Tuning a nanobody against a MarR family regulator

The target is a DNA-binding transcriptional regulator of the MarR family, from Bacillales.

Target sequence: MNKWNQSYGFLLGKVLQQMEEKFADGLVPFQINARQYGVLLYIEENPYCSQKDISDNLQIDRTTMVSHIDHLEKLEFVERTKNPTDRRSYSLLIIEKGKEVLTSRWDNLTEVEAEVLSPLDAQERQSLKDFLIKVWKTL

Starting nanobody: QVQLQESGGGLVQAGGSLRLSCKASGITFDKYAMTWYRQAPGKERELVALIFDKDFINTVDSVKGRFTISRDNVQNTVYLEMNNLKPEDTAVYYCNAMGLKTSKKYWGQGTQVTVSS

Predicted starting complex, target first:
């Protein structure tokens, strides 16, 4: 398909799909999906954040976010407490089991990305990352 | 060669107990998360339990409180102690090893568990 090879969006989409599929497979034993992994990562980087903060930054609707947090709390990956200055929201923390999952699967993500990008040498992979960061910073 | 060999399956009456074992060879056992899956006839393979170490165990709700996963890093063996077995636990049980920091995965050949009413 000549038009597929001419579109940056189609090419990036196909590469991303391969990365997402391989990454999600490694999450199955932990009973989470890639979206929930992203929620965990946000909470680790933003201790005491609210569910609203996560919903706004990751663009996940509030009903779905409540479901994600309930699931992560049941798995003992996060803990939820009431915010003493805003009784309408919960403060969220990642706890030890959640940190172990993040670390294990982050290292796996690096290997998944290396597999998908294996036709590129190390310099080409670094250049690709630099170009994507450059574009992302202007958005 | 990496090998995962399950044993301990069999026929048991409802309410009974079985202990499954899976012995691993050809891997650095403590660098792998060990997992039990099961597959009932006509159904998809499903997660049962995972163990990293004694402080990180993950067990699905349907077997929580009845099944206990454990591992022996000296004997390179993971166990599944199954108590209060029910007919719906009837399945082929598979051992799986997943790299803690890699995407390497290995599967055993499975052991049949049959629970009669």

The site is mostly helical. It includes the target's nonpolar Pro29, Phe30, Phe77 and Val101, along with charged and polar residues such as Lys97, Glu100, Arg105, Asn108 and Glu111. The nanobody, numbered sequentially along its chain, meets it mainly through its CDR2 and CDR3 loops.

All structures and binding outcomes here are computational estimates, and none has been measured. Each round mutates the best design so far, called the parent sequence. Mutated residues always belong to the nanobody.

Problem: What does Thr35 to Met do in CDR1?

Solution: Computed binding goes down. Thr35 only grazes the target's Pro29, and the model cannot place the mutant reliably. The longer methionine may not fit there.

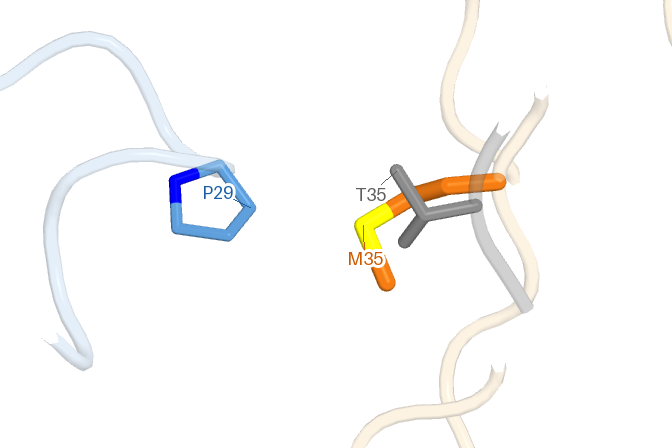
Thr35 to Met near the target's Pro29, with the old side chain gray, the new one orange and target residues blue. Dashes in these pictures mark polar contacts in a single prediction; some don't hold up in repeat predictions, and the text doesn't count them.

Problem: What about combining Phe52 to Leu, Phe56 to Ala, Gly99 to Ala and Lys101 to Glu?

Solution: This variant is expected to be a weaker binder, and its placement is uncertain. It removes the rings that rest against the target's Phe30 and reverses the charge that pairs with the target's Asp107. Either could matter, but the mutations cannot be judged separately.

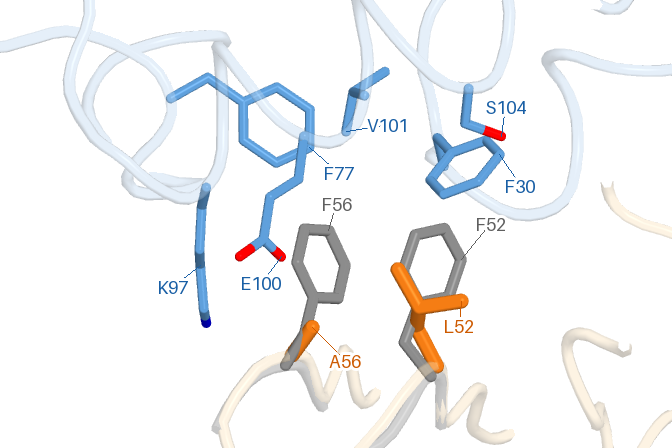
Phe56 to Ala and Phe52 to Leu, overlaid on the parent's pose, with target residues including Phe30, Phe77 and Val101.

Problem: How does Asp55 to Gly fare in CDR2?

Solution: The mutant is more likely to bind, by the model, and becomes the parent sequence. Asp55 only brushes the target's Lys97, and glycine makes no lasting contact. Elsewhere, the nanobody's Lys101 gains a backbone hydrogen bond with the target's Asn108, while Phe56 leaves the target's Glu100. Glycine's flexibility may let the loop settle differently.

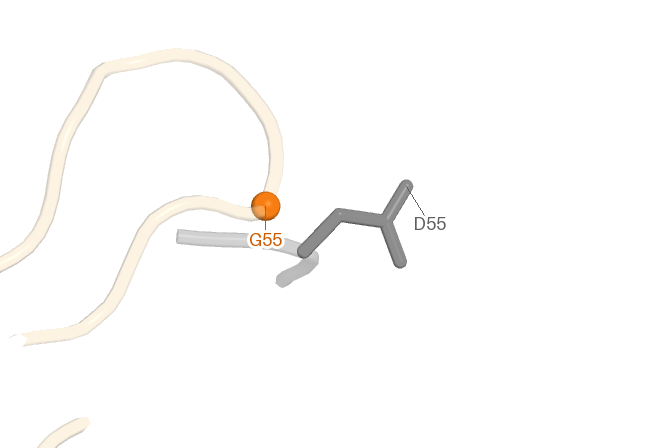
Asp55 to Gly, with no target residue near enough to show.

Problem: What follows from Ser103 to Asp in CDR3?

Solution: Computed binding drops sharply. Ser103 hydrogen bonds to the target's Asn108 and Glu111, whereas the mutant has no dependable docking. A negative charge beside Glu111 is probably repelled.

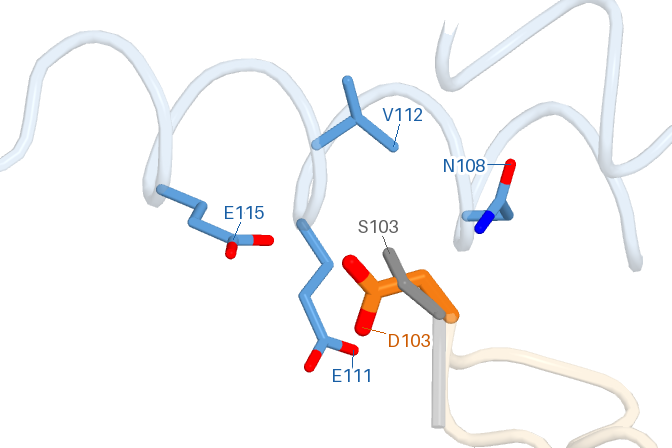
Ser103 to Asp with the target's Asn108, Glu111, Val112 and Glu115.

Problem: And next door, Thr102 to Tyr?

Solution: The model makes this mutant far less likely to bind. Thr102 sits against the target's Glu111, and with tyrosine no clear binding arrangement emerges. The large ring may crowd the helix.

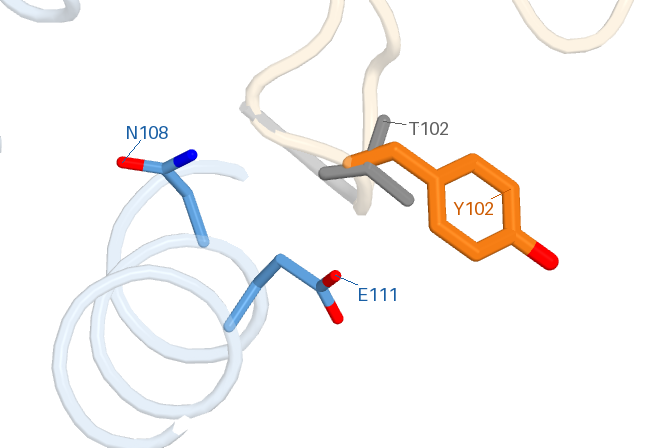
Thr102 to Tyr beside the target's Asn108 and Glu111.

Problem: What happens with Phe56 to Trp?

Solution: A stronger binder is expected, and it becomes the parent sequence. Phenylalanine touches the target's Phe30, Phe77, Lys97 and Val101, while the larger tryptophan lies along Glu96, Lys97 and Glu100. The nanobody's Phe52 picks up Lys97 and Val101, and its Asn58 loses hydrogen bonds to Pro29 and Gln31. The gain may come from this rearrangement as a whole.

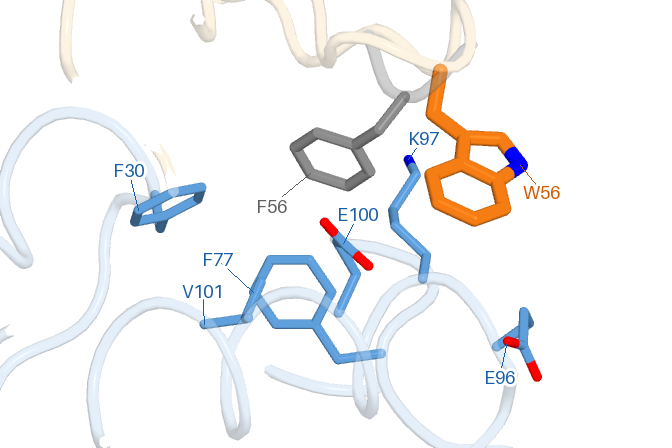
Phe56 to Trp among the target's Phe30, Phe77, Glu96, Lys97, Glu100 and Val101.

Problem: Asp53 now lies near the target's Glu100, so what does Asp53 to Lys do?

Solution: Computed binding falls. The like-charge pairing disappears, but lysine finds no steady partner. The nanobody's Phe52 also loses the target's Lys97, and Asn58 loses its hydrogen bond to the Leu75 backbone, which may outweigh any relief of repulsion.

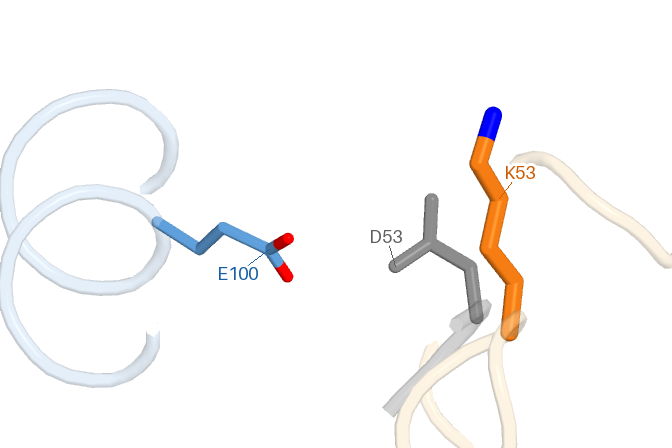
Asp53 to Lys near the target's Glu100.

Problem: How does Asn58 to Leu change things?

Solution: Binding is less likely, by the model. Leucine trades the hydrogen bond to the target's Leu75 backbone for nonpolar contact with Phe30 and Phe77. Meanwhile, the nanobody's Phe52 loses Lys97 and Met98 loses Arg105. In this parent, the trade apparently does not pay.

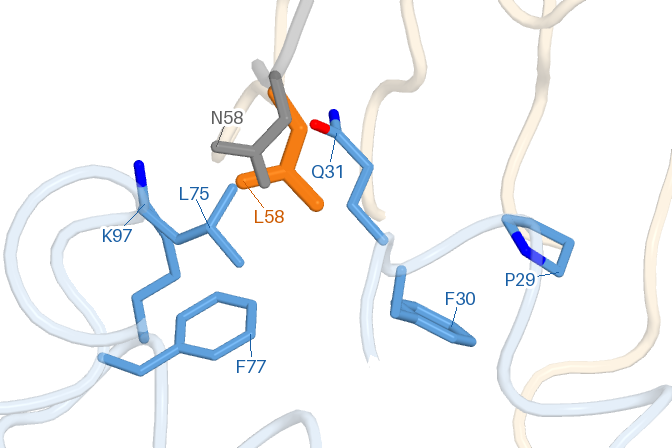
Asn58 to Leu with target residues including Phe30, Leu75 and Phe77.

Problem: What does Phe52 to Leu do by itself?

Solution: It gives what is expected to be a weaker binder. The ring reaches the target's Phe30, Lys97, Glu100 and Val101, but leucine keeps only Phe30. The nanobody's Trp56 shifts toward Phe30 and Phe77, and Lys54 loses a salt bridge to Glu100. Leucine seems too small to cover this surface.

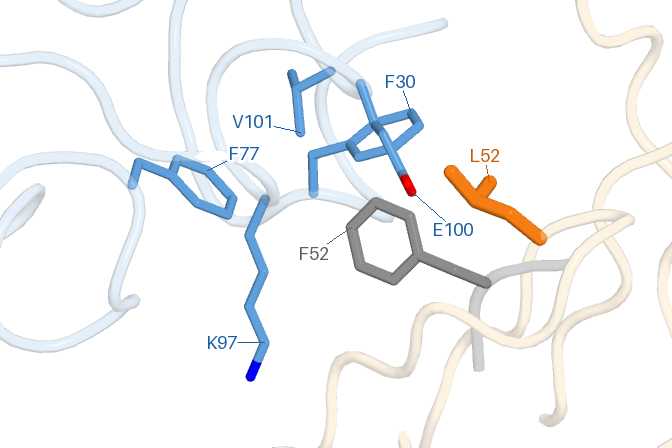
Phe52 to Leu with the target's Phe30, Phe77, Lys97, Glu100 and Val101.

Problem: What comes of Asp53 to Leu, Trp56 to Phe, Met98 to His and Thr102 to Gly together?

Solution: Computed binding goes down steeply, and the model settles on no trustworthy complex. Met98 lies against the target's Pro29, Phe30 and Arg105 in the parent, and the more polar histidine may suit that spot poorly. The other mutations could equally be responsible.

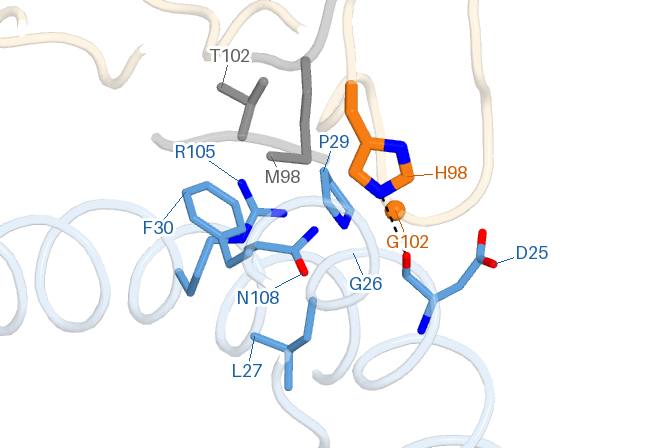
Met98 to His and Thr102 to Gly with target residues including Pro29, Phe30, Arg105 and Asn108.

Problem: What is the effect of Asn58 to Val?

Solution: A much weaker binder is expected, with no reliable placement. Valine cannot make asparagine's hydrogen bond to the target's Leu75 backbone. Neither can leucine, so the larger drop may reflect valine's shorter, branched shape.

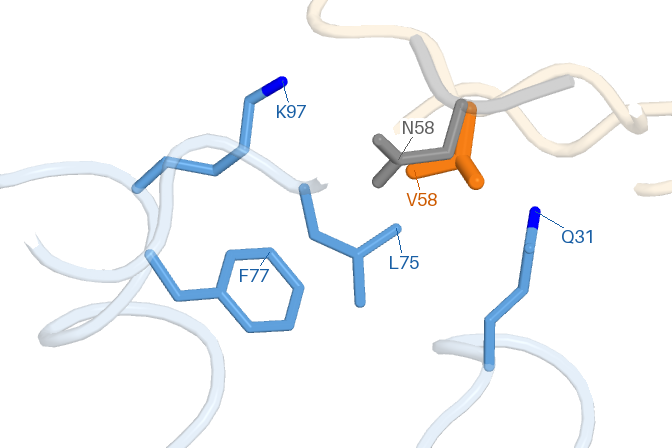
Asn58 to Val near the target's Gln31, Leu75, Phe77 and Lys97.

Problem: How do Asp53 to Leu, Ile57 to His, Thr102 to Lys and Lys105 to Arg work as a set?

Solution: By the model, binding becomes far less likely. Ile57's backbone hydrogen bond to the target's Lys97 fades to a glancing touch. Lys105's salt bridge to the target's Asp25 gives way to arginine resting on Pro29. Leu53 and Lys102 contribute little contact. The lost polar links are plausible causes, though no mutation is isolated.

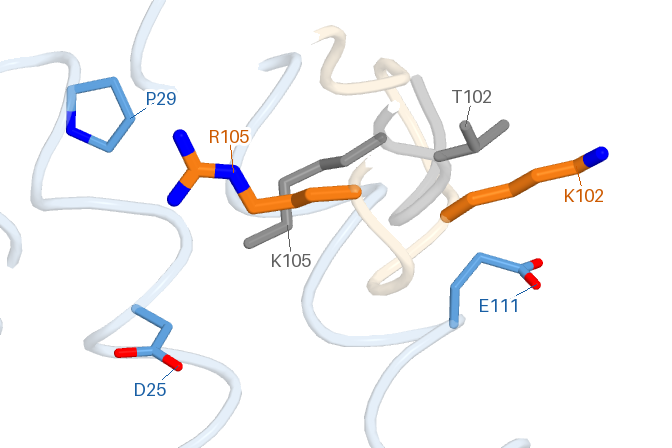
Thr102 to Lys and Lys105 to Arg with the target's Asp25, Pro29 and Glu111.

Problem: What about Asn58 to Ser?

Solution: Computed binding declines. Serine hydrogen bonds to the target's Gln31 instead of the Leu75 backbone, and the nanobody's Phe52 loses Lys97 and Val101. Being polar is apparently not enough here.

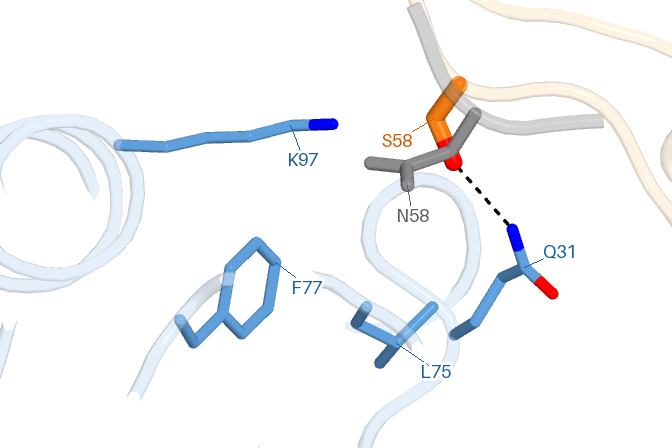
Asn58 to Ser near the target's Gln31, Leu75, Phe77 and Lys97.

Problem: What happens with Asp53 to Lys, Trp56 to Phe, Asn58 to Leu and Gly99 to Ser at once?

Solution: The combination is expected to be a stronger binder and becomes the parent sequence. Lys53 now forms a salt bridge with the target's Glu100, while Lys54 loses its own. Phe56 returns to the target's Phe30, Phe77 and Val101, and Leu58 joins it against Phe30 and Phe77. Ser99 gives up glycine's backbone hydrogen bond to the target's Arg105.

Lys53 and Leu58 each lowered computed binding alone, with tryptophan at position 56. Phenylalanine may position the loop so that both fit, but no single mutation can take the credit.

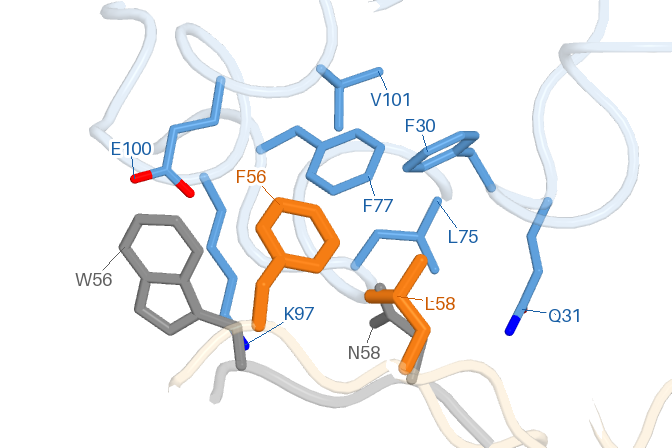
Trp56 to Phe and Asn58 to Leu with target residues including Phe30, Phe77, Lys97 and Val101.

Problem: What does Thr59 to Asn do?

Solution: Computed binding stays about level, so the parent sequence is kept. Both side chains only skim the target's Gln31, which probably leaves little to gain or lose.

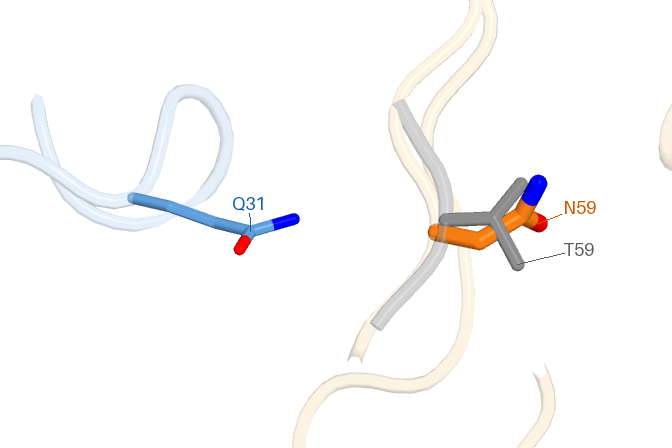
Thr59 to Asn beside the target's Gln31.

The best design comes from round 14 and differs from the start by Asp53 to Lys, Asp55 to Gly, Asn58 to Leu and Gly99 to Ser. It is predicted to be a much stronger binder, although the modelled interface is only moderately certain.

Final nanobody: QVQLQESGGGLVQAGGSLRLSCKASGITFDKYAMTWYRQAPGKERELVALIFKKGFILTVDSVKGRFTISRDNVQNTVYLEMNNLKPEDTAVYYCNAMSLKTSKKYWGQGTQVTVSS

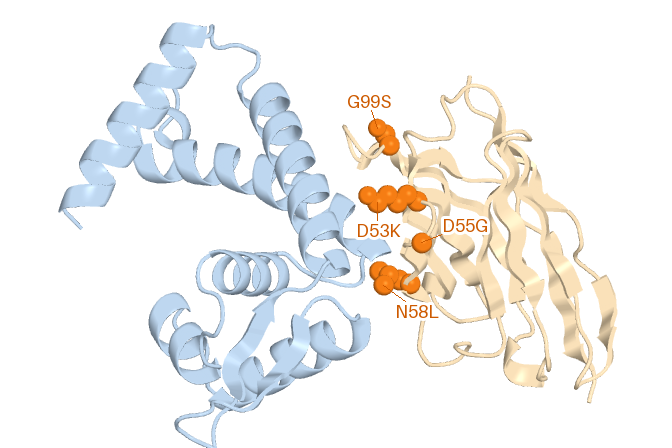
The final complex, with the target pale blue, the nanobody pale orange and side chains that differ from the start as orange spheres.

The predictions favor a binder that covers the target's Pro29, Phe30 and Phe77 with nonpolar side chains: aromatic rings at 52 and 56, supported by Leu47, Leu50, Leu58 and Met98. Around that core, the best design pairs its Lys53, Asp61 and Lys105 with the target's Glu100, Lys74 and Asp25, respectively. Glycine is favored at 55, and small, neutral, polar residues at 102 and 103, facing the target's Asn108 and Glu111.

The model argues against methionine at 35, leucine at 52, valine or serine at 58, tyrosine at 102 and aspartate at 103. It favors Lys53 and Leu58 only as a package with Phe56 and Ser99, so those positions are best judged together.